The target is biotin--[acetyl-CoA-carboxylase] ligase from Pasteurellaceae.

Target sequence: MGIFRRISFERTFNPTVSLNGLSSVLGLATAEVLNEMGAEVKLKWPNDLLLFGRKLAGILVEIVNAKNGLLNFIVGIGINLSLPQENKIDQPWAELLETLPEIDRNDLAIQLVKKWYQYLTIFEQQGMHAFFQRWIKLDYFFGQEVNIISEKEIVCGIEQGIDEEGYLLVALNNGVLRKFNGGEVSLRKKE

Starting minibinder: GIEELRELARIIIEFRREQGWEPERVIITEDGVLEVTFEKLEDGKLRRLIIRVDRSDPEDRRR

Predicted complex (target, then binder):
């Protein structure tokens, strides 16, 4: 059984660049590659890829340090690729071979590396602004009722995608639009 | 296998060199890890790019 456990880049940006939204951008890049190959991948803010509503992949960003006037960080993705024949359908995660059983693992890696490089280059220059509208088109929970869970509260409302800086937008019952940053909050389907 | 990872490395290196990155180090492990380290001088700063593709079997990594 062959599986992509992880693809990662260690890269540097100018130190003034905010990394906010970076995991969402790389999620978009990955979803676009997979969907061009015939999958039906959707996105869950801020860093999950879903197939049929179940987690297919996750993206992590880790700041390493600042050296020589540059911001050094690692970005990585773990993709659930293989589907053992004896495994069942009731698992809480999706596997890519459910929809792309003939995929060539090297071709996938090449396409991801190419797309990630392109999008990281654009992100350094333009931030989330270059990407957020396309992200919203793939937003699994767009228009759905969700709970936003933190240690201090649970906020319920209608998920409205992300703004041009990558913040999650939730419309509350009283008509107020609230914004959330990733980190200490979780998004969950209501019920 | 190792030969699949060597082919992947060659393609990644070729594509990155077209963008001005020079390979500094290539590591391929028996358990399915490819790591390529690149360097590029850009605007007077030495930039580093490391691309790692891990195709190792989880069962093997426990050993």
């Amino acid at each position: 059984m062959g599986i992509f456990r992880r693809i990662s880049f260690e890269r540097t940006f100018n130190p003034t660049v905010s990394l906010n939204g970076l995991s969402s951008v790389l999620g978009l890049a990955t979803a676009e590659v997979l969907n061009e190959m015939g999958a039906e991948v959707k996105l869950k803010w801020p860093n999950d890829l879903l197939l049929f509503g179940r987690k297919l992949a996750g993206i992590l960003v880790e700041i390493v340090n600042a050296k020589n006037g540059l911001l050094n960080f690692i970005v990585g993705i773990g993709i659930n690729l293989s589907l053992p024949q004896e495994n069942k359908i009731d698992q809480p995660w999706a596997e890519l071979l459910e929809t792309l059983p003939e995929i060539d693992r090297n071709d996938l890696a090449i396409q991801l590396v190419k797309k990630w490089y392109q999008y990281l280059t654009i992100f350094e220059q333009q931030g989330m602004h270059a990407f957020f509208q396309r992200w919203i088109k793939l937003d699994y929970f767009f228009g759905q009722e969700v709970n936003i869970i933190s240690e201090k509260e649970i906020v319920c409302g209608i998920e409205q995608g992300i703004d041009e800086e990558g913040y999650l937008l939730v419309a509350l019952n009283n008509g107020v639009l609230r914004k959330f940053n990733g980190g200490e909050v979780s998004l969950r389907k209501k019920e | 296998g190792i030969e699949e990872l060597r082919e992947l490395a060659r393609i990644i290196i070729e594509f990155r060199r077209e963008q001005g990155w020079e390979p500094e180090r290539v590591i391929i492990t028996e358990d399915g890890v490819l790591e390529v380290t690149f360097e590029k001088l850009e605007d007077g700063k030495l930039r580093r790019l490391i691309i790692r593709v891990d195709r190792s079997d989880p069962e093997d990594r426990r050993r």

All structures here are computer models, and every effect on binding is predicted from them rather than measured.

Introducing L49I and R55E into the binder leaves its predicted affinity about the same, so the starting design remains the reference. In the loop after the binder's third strand, R55 sits close to the like charge of target R105 and hydrogen bonds to target N106. Glutamate forms a salt bridge with R105 and reaches target I3, but gives up the hydrogen bond. On the strand, I49 keeps leucine's contacts with target R11 and Y117 but loses F9. Gains and losses may cancel.

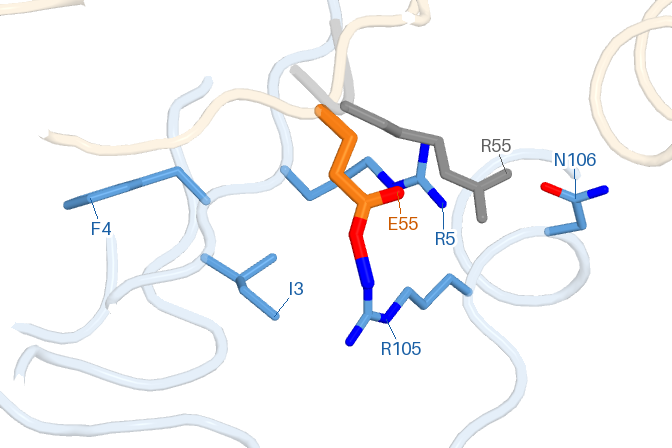
R55E beside target I3, F4, R5, R105 and N106, with the old side chain gray, the new one orange and target residues blue. Throughout, dashed lines are the polar contacts of just the one model drawn; the discussion ignores those that don't recur across predictions.

Following E4L and P58S, the complex is predicted to be far less stable. The mutant has no reliable placement on the target. In the reference, E4 on the binder's first helix forms a salt bridge with target R105, which leucine cannot do. P58, in the second helix, only grazes target I3, though its rigidity may help shape the binder. Either swap could be responsible.

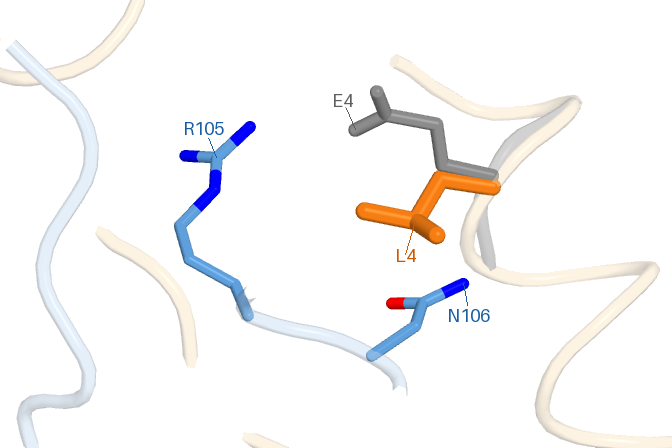
E4L near target R105 and N106, with the mutant laid onto the reference pose.

For the R48S and I50K mutant, predicted affinity stays level, and neither swap is kept. Both lie on the third strand, which pairs with a target strand. R48 makes only glancing contact, whereas serine has a backbone hydrogen bond to target T12. K50 preserves the backbone pairing with target E10 and replaces isoleucine's packing against it with a salt bridge. The new polar contacts bring no net benefit, perhaps because water competes for them.

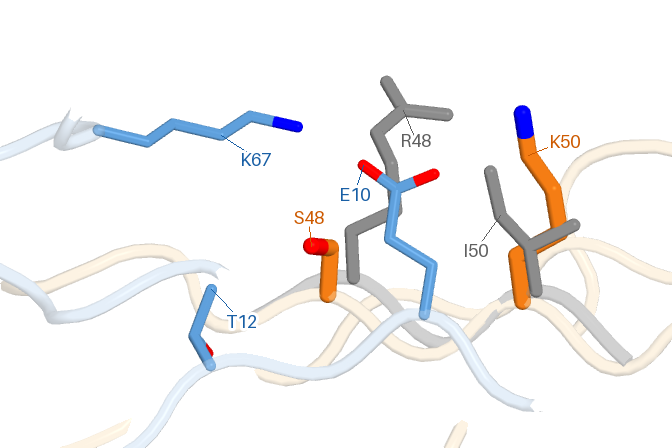
R48S and I50K with target E10, T12 and K67.

Following I50S and S56W, the binder is expected to bind more weakly. Serine at strand position 50 keeps the backbone bond to target E10 but no longer rests against that residue. Loop residue S56 hardly meets the target, while tryptophan lies against target F4 and pairs with its backbone. Next door, however, binder R55 loses its packing with target R105 and its hydrogen bond to N106. These losses, or serine's weaker preference for strands, may outweigh the new aromatic contact.

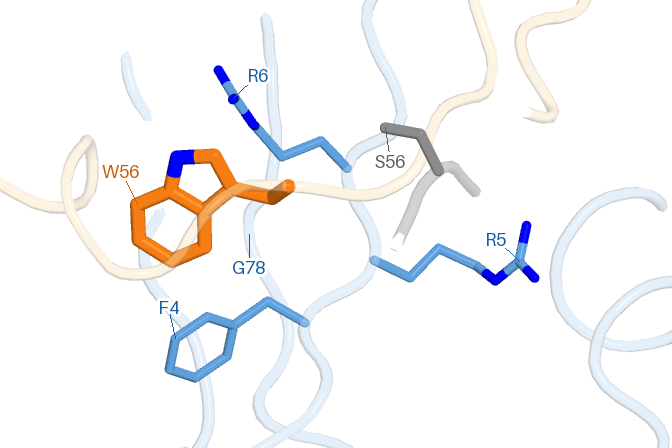
S56W near target F4, R5, R6 and G78, with the old binder laid onto the new pose.

The predicted outcome of I50A and P58Y is a large loss, with no dependable model of the complex. Alanine removes most of the strand side chain that lies against target E10, and tyrosine puts a bulky ring where the second helix brushes target I3. Both mutants lacking P58 fare badly, which suggests that the proline matters, but each carries another swap.

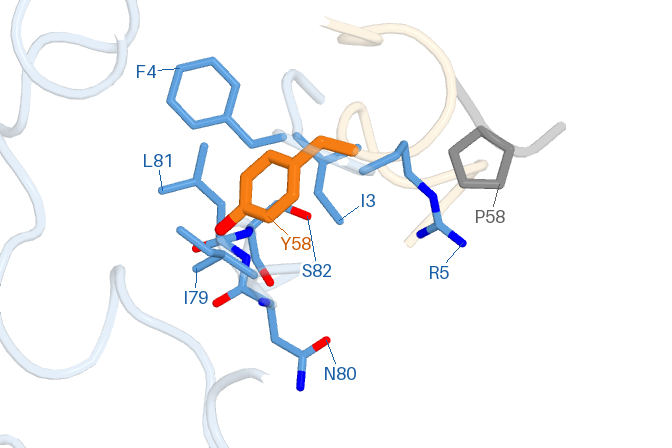
P58Y near target I3, F4, R5 and I79 to S82, with the mutant laid onto the reference pose.

At a quick look, F15I with V53P seems to hurt predicted binding severely. The mutant's position on the target becomes uncertain. F15 on the binder's first helix leans on target K114, and isoleucine is shorter and less suited to a helix. V53 contacts target I7 from within the paired strand, where proline would restrict the backbone and remove an amide hydrogen. The two effects cannot be separated.

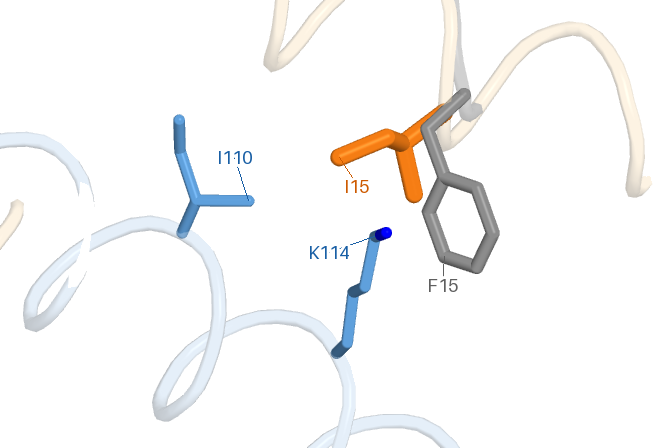
F15I near target I110 and K114, with the mutant laid onto the reference pose.

Introducing I51S into the binder sharply lowers its predicted affinity. No convincing bound arrangement remains, and this swap alone is the cause. From the third strand, I51 touches both F9 on the target's strand and V113 on its helix. A small, polar serine probably leaves this hydrophobic junction unfilled, and may also loosen the binder's own core.

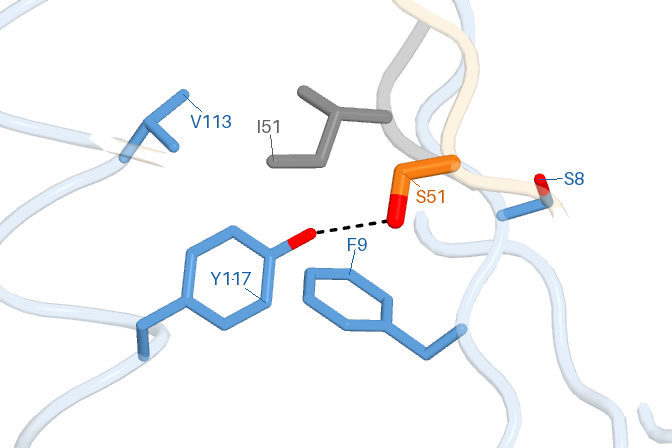
I51S with target S8, F9, V113 and Y117.

Following L8W and D54E, the modelled complex is much less stable. The binder again finds no trustworthy docking position. L8, on its first helix, fits against target A109 and I110, where tryptophan may be too large. D54, on its third strand, pairs with the backbone of target R6 and lies against that residue. Glutamate keeps the charge and seems the milder change, but neither swap is tested alone.

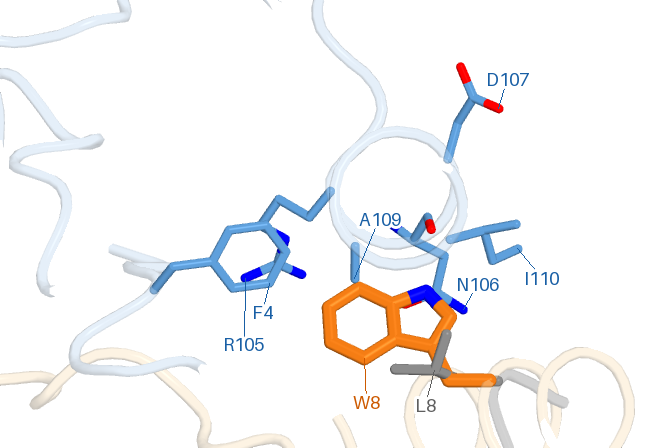
L8W near target F4, R105, N106, D107, A109 and I110, with the mutant laid onto the reference pose.

For the R55Y mutant, predicted affinity rises greatly, and it becomes the reference. Tyrosine in this loop removes the like-charge pairing with target R105 while still lying against it and hydrogen bonding to N106. It adds hydrogen bonds to the backbone of both residues, and binder L8 now reaches N106 too. Glutamate also removed the repulsion, without a gain when paired with L49I, so the ring and its hydrogen bonds probably contribute more than charge relief alone.

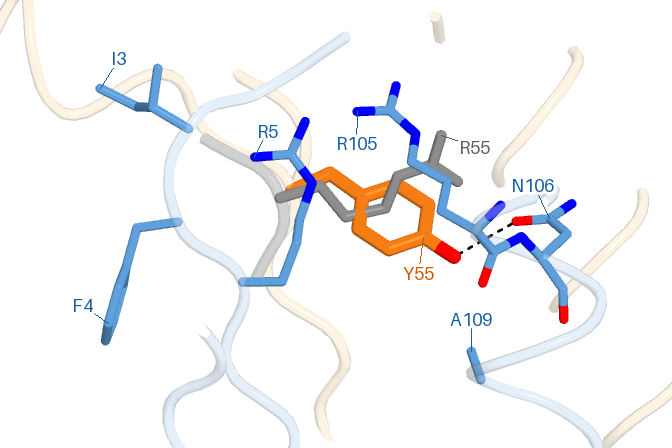
R55Y with target I3, F4, R5, R105, N106 and A109.

Following I11M and K45I, the binder is predicted to bind more strongly, and both swaps join the reference. On the first helix, flexible methionine keeps isoleucine's contact with target I110 and extends to N106. On the third strand, isoleucine offers target L70 a more hydrophobic partner than lysine. Elsewhere, binder R52 gains a salt bridge to target E10, F15 reaches target Y117, and R16 replaces W21 in hydrogen bonding to that tyrosine, while L8 slips off target I110. Either swap could supply the gain.

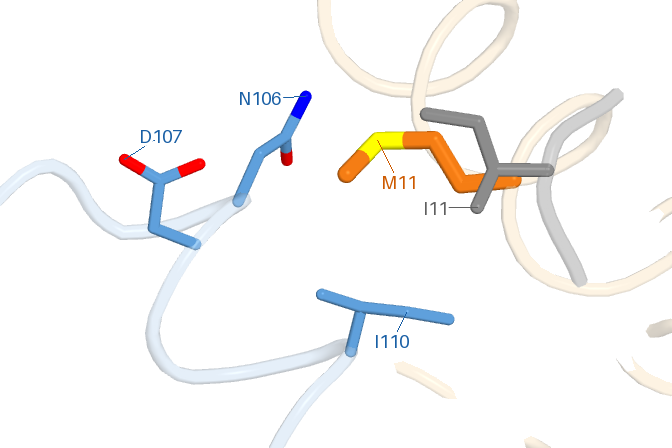
I11M with target N106, D107 and I110.

The computed outcome of M11F and I45L is a loss. Phenylalanine on the first helix still meets target I110 but not N106, while leucine on the strand still meets target L70. Binder R52 loses its salt bridge, and the hydrogen bond to target Y117 passes back from R16 to W21. A rigid ring may follow this surface less well than methionine, though leucine's lower strand preference could also count.

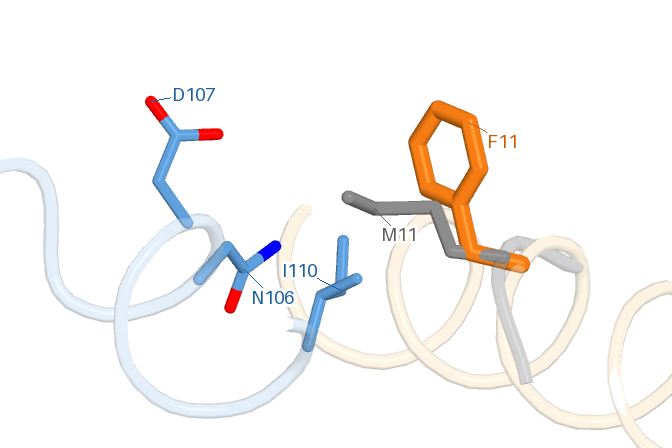
M11F with target N106, D107 and I110.

On a quick pass, Q19Y seems to weaken predicted binding. Both glutamine and tyrosine contact target Y117 from the end of the binder's first helix. Binder E14 gains a salt bridge with target K114 and W21 regains its hydrogen bond, but at the helix's other end, E4 loses its salt bridge to target R105 and its backbone bond to N106. The larger ring may shift the helix, sacrificing its hold there.

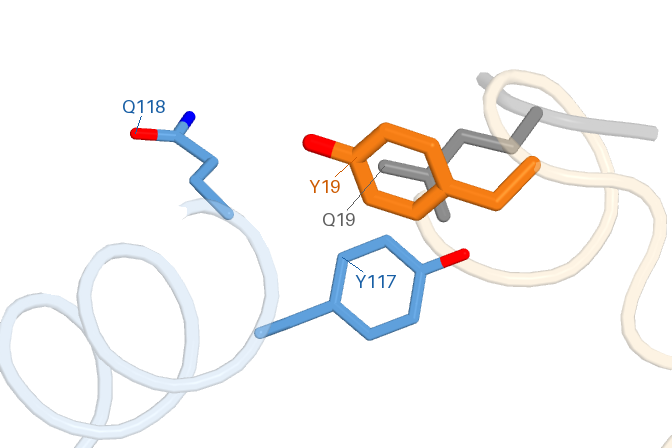
Q19Y with target Y117 and Q118.

Introducing R16L and R62N into the binder raises its predicted affinity, and this mutant becomes the reference. Leucine on the first helix gives the ring of target Y117 a nonpolar neighbor, and binder W21 takes over arginine's hydrogen bond to it. Binder L8 returns to target I110 and I12 meets V113, although F15 leaves V113 and R52 loses its salt bridge. Position 62, in the second helix, has no persistent target contact either way. R16L is thus the likelier contributor, but it is not isolated.

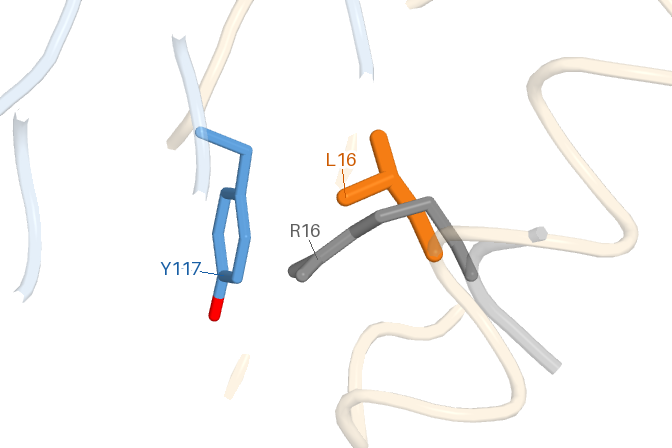
R16L with target Y117.

Following L49E and R52P, the complex is expected to be far less stable. Both swaps fall in the paired strand. Glutamate loses leucine's contact with target R11 and places a charge against target F9 and Y117, where shedding water is probably costly. Proline retains a backbone bond to target S8 and rests against it, but cannot donate a hydrogen bond and may strain the strand. Binder L8 also leaves target I110. The modest contact changes do not fully explain so large a drop.

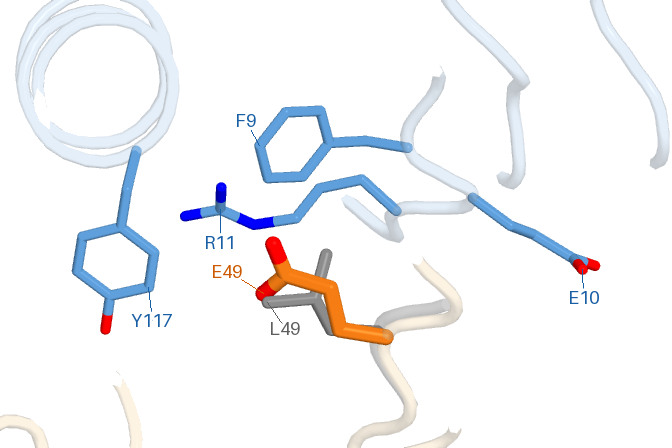
L49E with target F9, E10, R11 and Y117.

For the D54T mutant, predicted affinity stays level, and the reference keeps aspartate. Threonine, which suits strands, preserves the backbone bond to target R6 but no longer packs against it. Binder M11 also loses touch with target N106. Neither those contacts nor the negative charge at position 54 appears essential.

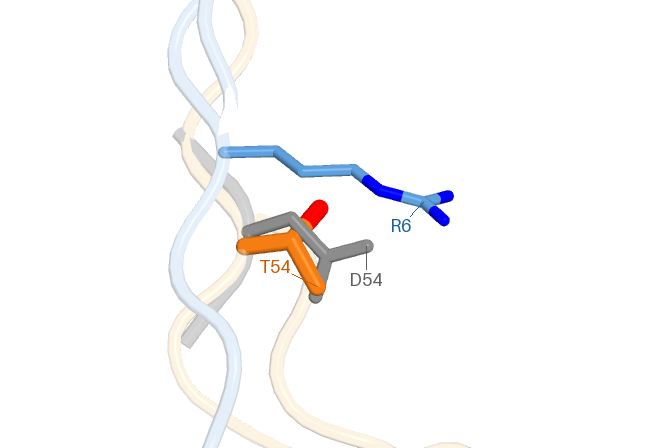
D54T with target R6.

Following L16Q and E59A, the binder is predicted to bind about as strongly as before, and the reference stands. Glutamine on the first helix lies against target Y117 as leucine does, while position 59 in the second helix has no lasting target contact with either side chain. Binder Y55 gains target F4, and L8 loses target I110. Position 16 therefore does not seem to need a strictly hydrophobic residue.

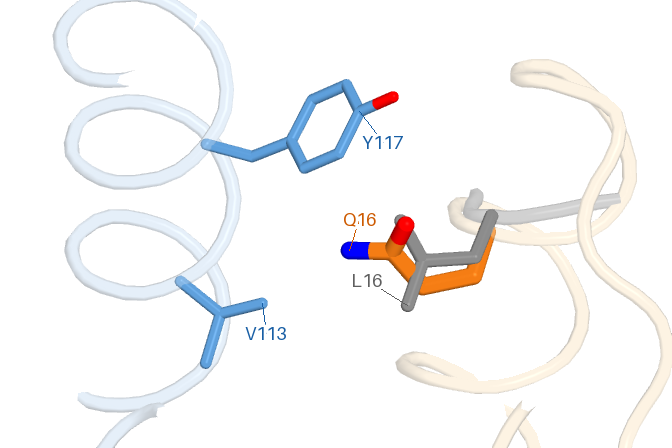
L16Q with target V113 and Y117.

The best design carries I11M, R16L, K45I, R55Y and R62N. It is predicted to bind far better than the starting design, with a confidently modelled interface.

Final sequence: GIEELRELARMIIEFLREQGWEPERVIITEDGVLEVTFEKLEDGILRRLIIRVDYSDPEDRNR

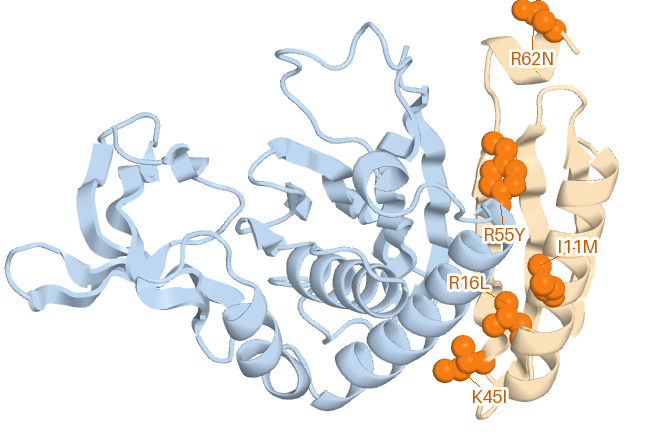
The final complex, with the target pale blue, the binder pale orange and side chains that differ from the start as orange spheres.

The predictions favor a binder that pairs a strand with the target's strand and lays a helix along the target's helix. Binder positions 50, 52 and 54 make backbone bonds to target E10, S8 and R6. Between them, hydrophobic I51 and V53 cover target F9, V113 and I7, with the clearest evidence for I51. Leucine or isoleucine at 49 meets target Y117, isoleucine at 45 meets L70, and R47 forms a salt bridge with target E124.

On the binder's helix, the models favor leucine at 8 and methionine at 11 against target N106 and I110, and phenylalanine at 15 against K114, though all rest on paired swaps. Target Y117 accepts leucine or glutamine at binder position 16, along with Q19 and W21. Target R105 is best served by an acidic residue at binder position 4 and tyrosine at 55, the only swap to give a large predicted gain by itself.

The predictions argue against a small polar residue at 51 and tyrosine at 19. With less certainty, since the swaps came in pairs, they also disfavor proline in the paired strand, an acid at 49, small side chains at 50, bulky rings at 8 or 11, and replacing P58.